The starting design is a nanobody modelled against a TetR family transcriptional regulator. Every effect reported here comes from scoring a predicted structure of the interface, so neither structures nor outcomes are measurements.

Target sequence: MSGLRERKKAKTRAAIQEHALRLFRDQGYAETTVQEIAAAAEVSPATFFRYFPTKEDTIVFDRLDPLMIELFRGQPAGLHPTEALRAAIRQSLDVLSEDEWALESQRQRLVMSVPELRARMLDQLYSGIDLLAELAAERTGRSADDFAVRAWAGAVVGVVMATYQFLALDAPLAEYLKTMDQAFDELAKLSLEPHAT

Starting nanobody: QVQLVESGGGLVQPGGSLRLSCAASGFTFRKYWFNWYRQVPGQGLEWVTSISYYGGTEYADSVKGRFTVSRDNPKSTVSLQMNSLKPEDTGVYYCMANRYSLPYEEHWGQGTQVTVSS

The two are predicted to dock like this:
């Protein structure tokens, strides 16, 4: 029963984001107000602010997608955090239709084209180190403050940023996934393991 | 356990000022955004202002320019400076902490009364 309530909240949040993206695209980011977004989503301003603290946050996600977090936690217990994350990312993206991927590409293009949104996205990627450290700590039984755990979380963010900057924002989903996998593979190839002496 | 405790409410004359405080405990403060809501007599719950975990703010049109929200992460407090108060600002003011997670997190204080009357 708690799952039904959470799905309704996720649906409301998604509807707000959908209408925000449409309005930003159709009339411009700066020209769109929270009141207009709330009206389009058929919610009150009071309800809007239960889900998003600002207009910017309708487009720039402040944490990993809840579906990807759930998929990460559901990976086989013996799987290394990197491989668990790869699987979770692929699974979370595999459910997208072509139209849904096109909308995600439009969102990413908008974020990169508006300086304040781009800056907010970079701040949120930096803050994502804490979340990734928590997830890896859960999986490994280590502390989230363990330096190896935090170093791993930092490296993951670095891979994500490199992939994001490397690809054209309108790349097909298959190309996006291939490039992400290549970035993780290149990281693994770096001579970062001490030579046994 | 999670707690939000509002303080600083009271009786003030029109044109006066009050500073509300919301003290948070039992969770990692910097991971949450905060809202102030008010319950005006005879009306539903009205949103007043929002502050993100990065310090971005939004204000209801009725309070813009008169109210200022701020947060102090080291002290785990959110403040609402209310200037040029009007009788229509009378109500119970609630602090609320939000975090998008699964399950979705939403925590409310018990409220503090603000009365603006001559």
């Amino acid at each position: 029963m708690s799952g039904l309530r959470e799905r309704k909240k996720a649906k409301t949040r998604a509807a707000i984001q959908e209408h925000a993206l449409r309005l930003f695209r159709d009339q411009g980011y700066a020209e769109t107000t929270v009141q207009e977004i709330a009206a389009a989503a058929e919610v009150s301003p009071a309800t809007f602010f239960r889900y998003f603290p600002t207009k910017e946050d309708t487009i720039v996600f402040d944490r990993l997608d809840p579906l990807m977090i759930e998929l990460f936690r559901g990976q086989p217990a013996g799987l290394h955090p990197t491989e668990a994350l790869r699987a979770a990312i692929r699974q979370s993206l595999d459910v997208l239709s072509e139209d849904e991927w096109a909308l995600e590409s439009q969102r990413q293009r908008l974020v990169m084209s508006v300086p304040e949104l781009r800056a907010r996205m970079l701040d949120q990627l930096y803050s994502g180190i804490d979340l990734l450290a928590e997830l890896a700590a859960e999986r490994t039984g280590r502390s989230a403050d363990d330096f190896a755990v935090r170093a791993w979380a930092g490296a993951v963010v670095g891979v994500v940023m490199a992939t994001y900057q490397f690809l054209a924002l309108d790349a097909p989903l298959a190309e996006y996934l291939k490039t992400m996998d290549q970035a993780f593979d290149e990281l693994a190839k770096l001579s970062l393991e001490p030579h046994a002496t | 356990q999670v707690q939000l405790v509002e303080s600083g409410g009271g009786l003030v004359q029109p044109g006066g000022s009050l500073r509300l405080s919301c003290a948070a405990s039992g969770f990692t403060f910097r991971k949450y955004w905060f809202n102030w809501y008010r319950q005006v007599p005879g009306q539903g719950l009205e949103w007043v202002t929002s502050i993100s975990y990065y310090g971005g703010t939004e204000y209801a049109d009725s309070v813009k320019g008169r109210f200022t929200v701020s947060r102090d992460n080291p002290k785990s407090t959110v403040s609402l400076q209310m200037n040029s108060l009007k009788p229509e600002d009378t109500g119970v003011y609630y602090c609320m902490a939000n975090r998008y997670s699964l399950p979705y997190e939403e925590h409310w204080g018990q409220g503090t009364q603000v009365t603006v009357s001559s």

Numbering runs sequentially along each chain rather than following an antibody scheme, and residues belong to the nanobody unless marked as the target's. Framework residues Y37 and W47 lie against target A46, while W33, N35, S50 and N98 hydrogen-bond to the target backbone between F49 and P53. CDR1 reaches the acidic target residues D130 and E134, CDR2 meets target R120, Q124 and S127, and CDR3 touches target E6, R13, R50 and P66. This design is the first incumbent, the best so far, on which each mutant is built and against which it is judged.

## Mutant 1: Y53G+E58S

In CDR2, Y53 hydrogen-bonds to target Q124, and E58 rests against target F49 and T54, close to the like-charged target E56. Shortening both reduces predicted binding, and the mutant cannot be placed reliably. Lost contact surface may outweigh any relief of repulsion, though either mutation could be responsible.

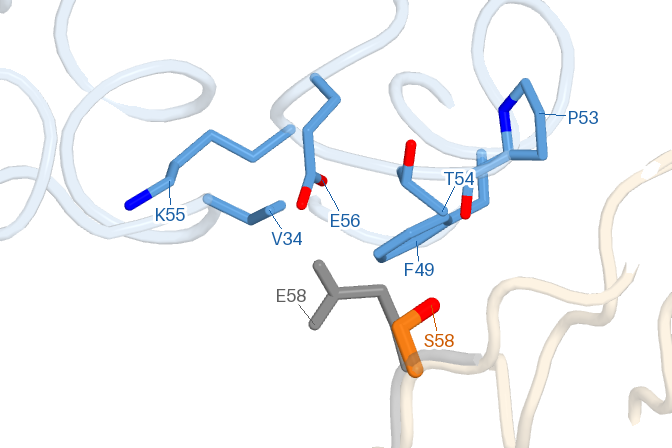
E58S overlaid on the earlier pose near target F49, T54 and E56, with the old side chain gray, the new one orange and target residues blue. The close-ups each come from a single predicted structure, whose polar contacts are dashed; the text counts only contacts that most of the models share.

## Mutant 2: Y54I

Y54, also in CDR2, lies against target R120 and hydrogen-bonds to target S127. With isoleucine, predicted binding is reduced and the pose becomes uncertain. A short, branched hydrocarbon probably lacks the reach and polar tip that this patch favors.

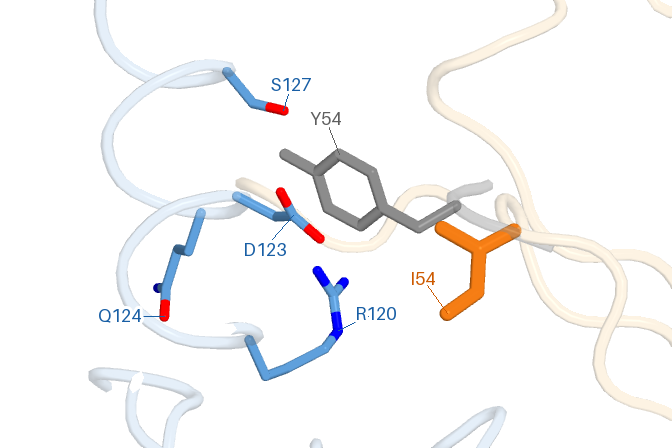
Y54I with target R120, D123, Q124 and S127.

## Mutant 3: Y54R+L102F

Arginine replaces the tyrosine beside target R120 and S127, and phenylalanine replaces the CDR3 leucine touching target P66. Predicted binding is essentially unchanged. R54 forms a salt bridge with target D123 but lies against the positive target R120, so attraction and repulsion may cancel. F102 keeps the proline contact.

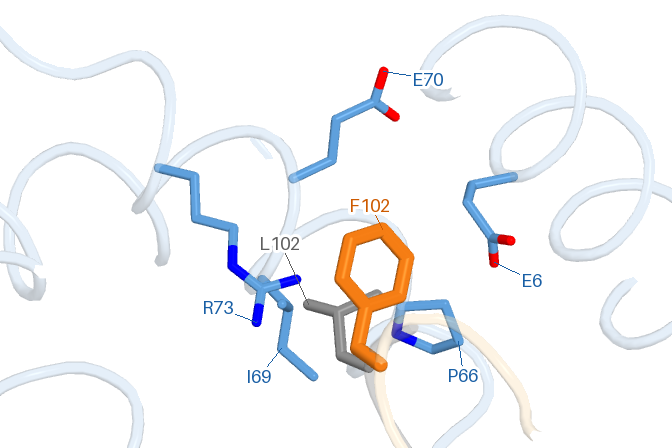
L102F near target P66, I69 and E70, with the old binder overlaid on the new pose.

## Mutant 4: E58G+E106R

E58 covers target F49 and T54, while E106 in CDR3 forms a salt bridge with target R50. The pair of mutations reduces predicted binding, leaving no trustworthy pose. Glycine removes a contacting side chain and arginine would confront target R50 with its own charge; either could explain the loss.

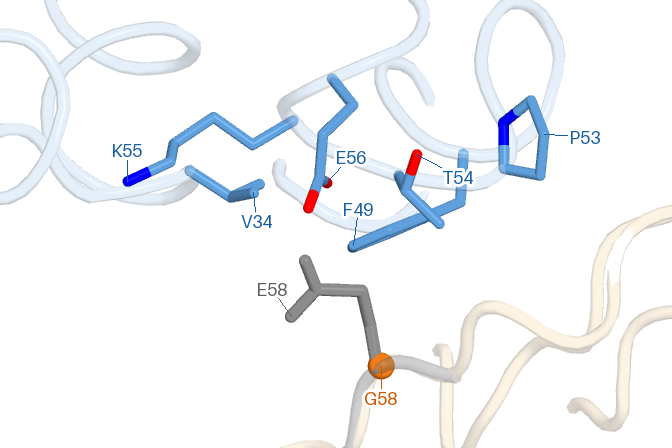
E58G overlaid on the earlier pose near target F49, T54 and E56.

## Mutant 5: S52P+Y100N

S52 in CDR2 touches target P53, and Y100 in CDR3 lies against target R13 and P66. Predicted binding stays about level. P52 retains the contact, N100 only grazes target R13 and Q124, and Y54 gains a hydrogen bond to target D57. The ring at position 100 seems dispensable, unless that gain masks its loss.

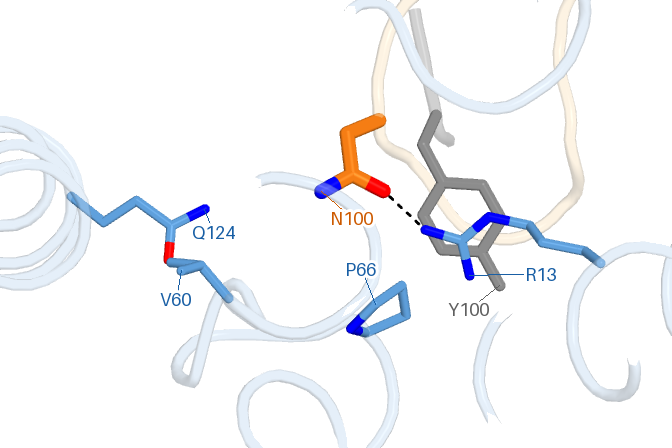
Y100N with target R13, P66 and Q124.

## Mutant 6: K31L+E106D

Both mutations affect salt bridges: K31 in CDR1 pairs with target E134, and E106 with target R50. Predicted binding is greatly improved, and this mutant becomes the incumbent.

L31 gives up its charge to nestle against target D130, L131 and E134, while the shorter D106 keeps its bridge. Y53 settles against target Q124 and S127, and Y54 bonds to target D57, although some CDR3 contacts lapse. Covering the hydrophobic target L131 may be worth more than an exposed ion pair, but the two mutations cannot be credited separately.

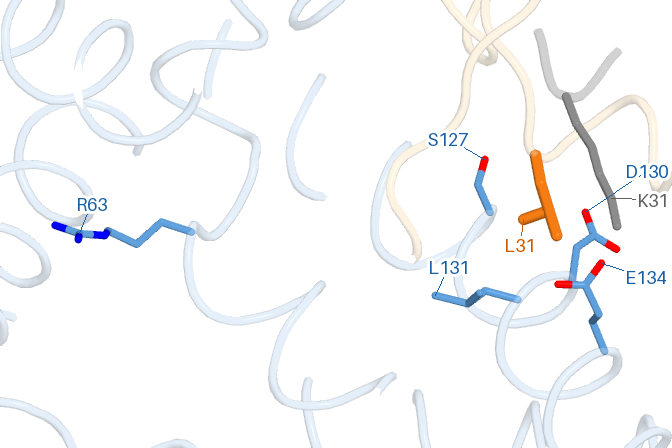
K31L with target D130, L131 and E134.

## Mutant 7: E58L+D106E

In the incumbent, E58 touches target F49 and T54 and hydrogen-bonds to the backbone of target K55, while D106 pairs with target R50. Here predicted binding is sharply reduced, with no dependable pose. Leucine cannot accept the backbone hydrogen bond, and restoring glutamate at 106 may also undo part of the previous gain.

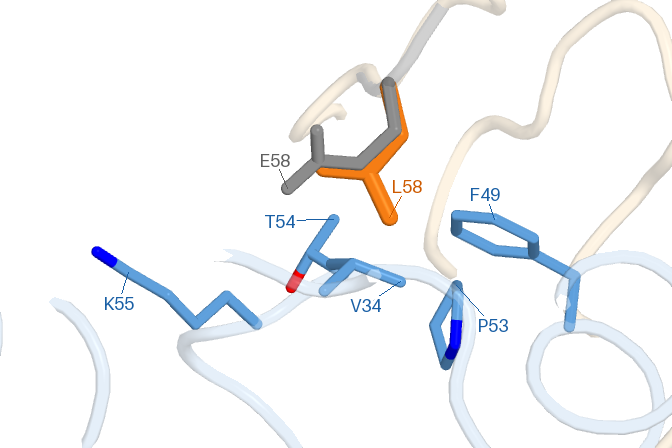
E58L overlaid on the earlier pose near target F49, T54 and K55.

## Mutant 8: S52N+G56A

Within CDR2, S52 contacts target P53 and G56 skims target T54. Enlarging both leaves predicted binding much the same. N52 adds a hydrogen bond to target D57, and A56 remains peripheral. The pose shifts, however, bringing L31 and Y53 onto target P66 and separating R30 from target D130, so gains and losses may balance.

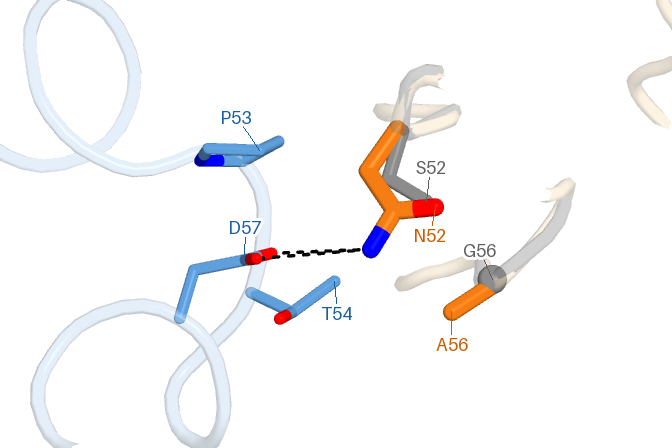
S52N+G56A near target P53, T54 and D57, with the old binder overlaid on the new pose.

## Mutant 9: R30M+D106Y

R30 in CDR1 forms a salt bridge with target D130, despite the nearby target R150, and D106 forms one with target R50. Neutralizing both causes a large reduction in predicted binding, and no convincing pose emerges. At least one of these charge pairs probably helps anchor the nanobody.

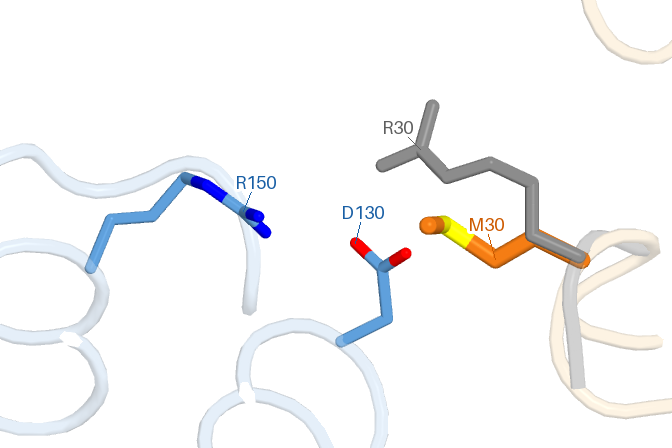
R30M overlaid on the earlier pose near target D130 and R150.

## Mutant 10: P103Y

P103 in CDR3 makes only a glancing contact with target E6. Predicted binding is strongly reduced by tyrosine. The new ring makes no better contact, while L102 loses a backbone hydrogen bond to target R73 and Y104 leaves target R13. Proline restricts backbone motion, so it probably holds this loop in a shape that positions its neighbors.

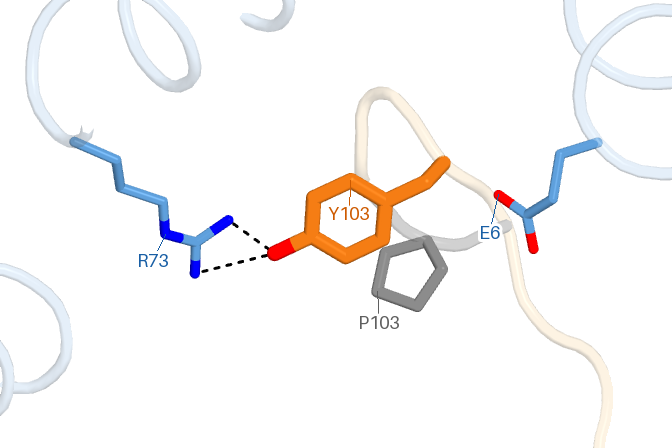
P103Y with target E6 and R73.

## Mutant 11: E58T+Y104L

E58 contacts target F49, T54 and K55. Y104 in CDR3 lies against target K9, R13 and P66, its backbone bonding to target E6 and K9. Predicted binding is markedly reduced, and the placement is unreliable. Every mutant that replaces E58 has lost ground, which casts suspicion on E58T, although leucine may also suit the basic surroundings of position 104 poorly.

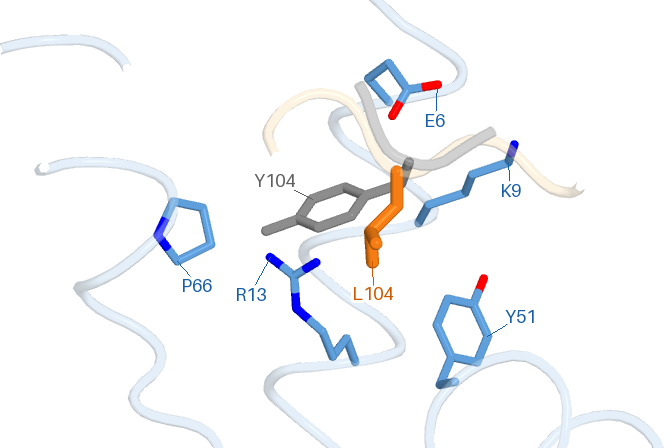
Y104L with target E6, K9, R13 and P66.

## Mutant 12: S52T

Threonine adds a methyl group to the serine touching target P53. The mutation has no appreciable effect on predicted binding. T52 keeps the contact, while CDR1 trades some interactions for others, including a new salt bridge from R30 to target D145. Position 52 appears to tolerate various compact side chains.

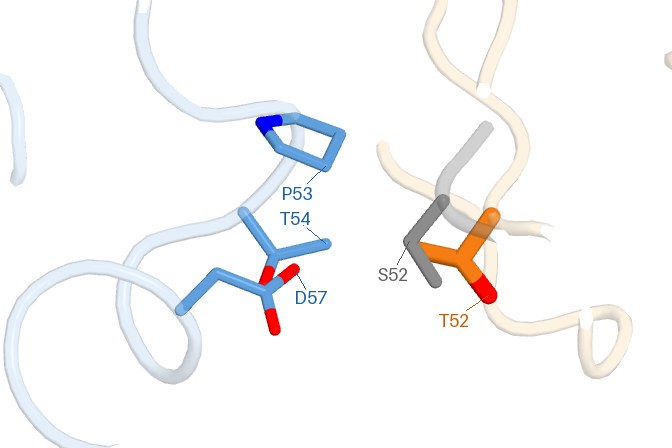
S52T with target P53, T54 and D57.

## Mutant 13: L31G+L102G

L31 lies against target D130, L131 and E134; L102 touches target E70 and bonds through its backbone to target R73. Removing both side chains reduces predicted binding. G31 makes no persistent contact, and G102 merely brushes target P66 and I69. Lost hydrophobic surface and looser loops are plausible causes, with each position's share unknown.

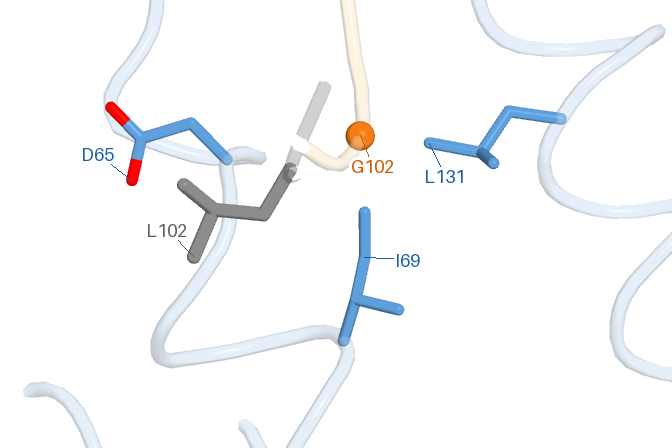
L102G near target D65, I69 and L131, with the old binder overlaid on the new pose.

## Mutant 14: Y53H

Y53 now rests against target F61, Q124 and S127. With histidine in its place, predicted binding is improved, making this the new incumbent. H53 keeps the contact with target F61 and hydrogen-bonds to target Q124. Elsewhere, W33 gains target F52, while N98 loses its bond to the backbone of target R50. The smaller polar ring may fit better between an aromatic side chain and an amide.

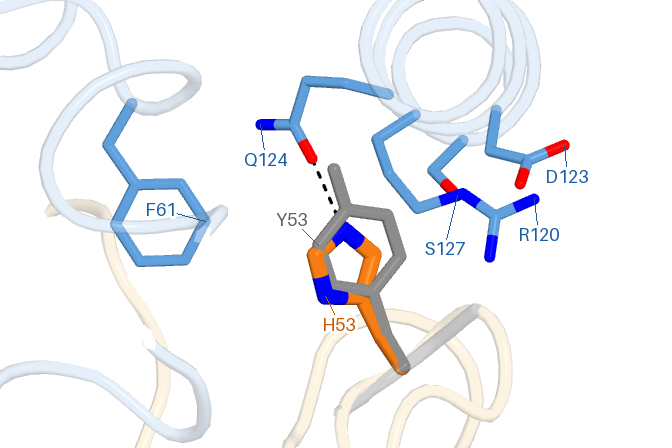
Y53H with target F61, Q124 and S127.

## Mutant 15: Y104D

The ring of Y104 touches target R13 and P66, and its backbone bonds to target K9. Aspartate leaves predicted binding effectively unchanged. D104 preserves the backbone bond and forms a salt bridge with target R13, which apparently compensates for the missing ring.

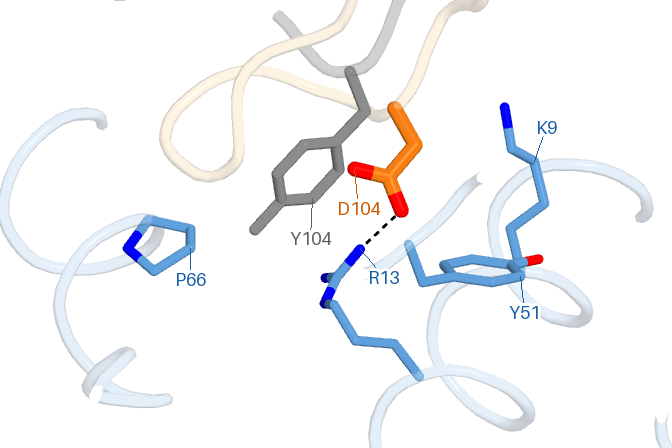
Y104D with target K9, R13 and P66.

## Mutant 16: W33Y+S101D

W33 in CDR1 spans target R50, Y51, F52 and P53, whereas S101 in CDR3 hardly reaches target I69 and L131. Together the mutations improve predicted binding, and both are carried forward.

Y33 hydrogen-bonds to the backbone of target R50 and Y51 and also contacts target P53 and F61. D101 sits more closely against target I69 and L131, and L102 also meets target I69. A ring that both covers surface and satisfies backbone groups is a plausible advantage. Aspartate is a less obvious match for hydrophobic partners, and neither mutation is tested alone.

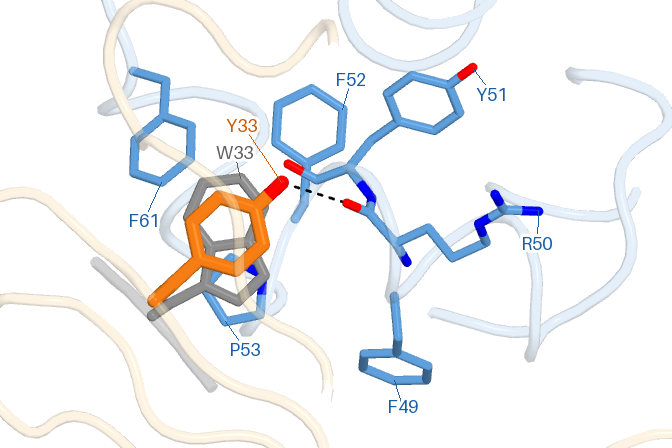
W33Y with target R50, Y51, P53 and F61.

## Mutant 17: H53T

H53 touches target F61 and hydrogen-bonds to target Q124. Predicted binding is about the same with threonine, and the incumbent stands. T53 loses both interactions and only grazes target R120 and S127, while Y54 switches its hydrogen bond from target D57 to target T54 and N98 regains the target R50 backbone. These adjustments may compensate, so histidine's own contacts cannot fully explain its earlier benefit.

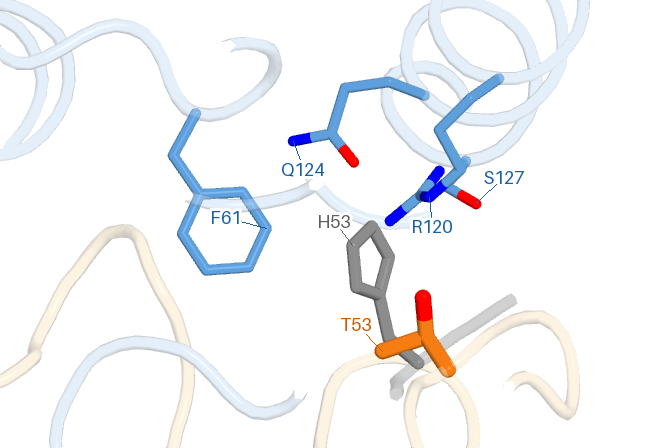
H53T with target F61, R120, Q124 and S127.

## The final design and what the target favors

The best design is mutant 16, which carries K31L+W33Y+Y53H+S101D+E106D. Its modelled interface is confident, and predicted binding is greatly improved over the start.

Final nanobody: QVQLVESGGGLVQPGGSLRLSCAASGFTFRLYYFNWYRQVPGQGLEWVTSISHYGGTEYADSVKGRFTVSRDNPKSTVSLQMNSLKPEDTGVYYCMANRYDLPYEDHWGQGTQVTVSS

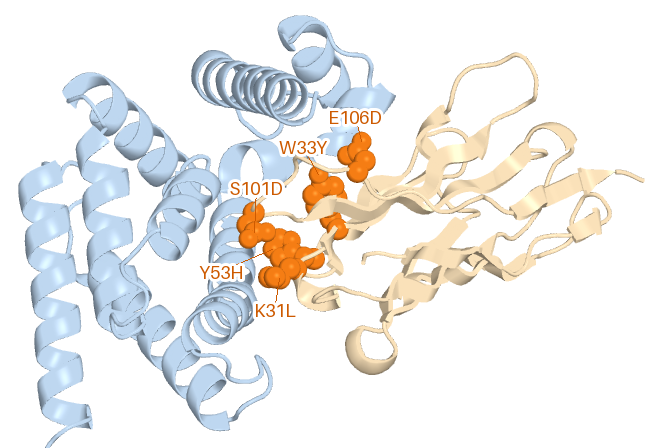
The whole final complex, with the target pale blue, the nanobody pale orange and side chains that differ from the start as orange spheres.

The predictions favor a nanobody that grips the target from A46 to K55, using Y33 and the unvaried N35, Y37, W47 and S50 to cover its surface and bond to its backbone. They also favor glutamate at 58 and an acid at 106 facing target R50, with aspartate in the best design. Along the target helix bearing D130 and L131, the preferred combination is a positive R30 and a hydrophobic L31. Most of these preferences rest on paired mutations and remain tentative.

Position 53 does well with histidine or threonine, and position 54 appears to need a long side chain with a polar end. In CDR3, the predictions favor proline at 103 and retain D101 and a hydrophobic residue at 102, while 104 accepts tyrosine or aspartate near target R13. Positions 52, 56 and 100 tolerate the changes tried. The changes to avoid, on this computed evidence, are replacing E58, neutralizing or reversing the charge at 106, placing isoleucine at 54 or tyrosine at 103, and cutting contacting side chains back to glycine.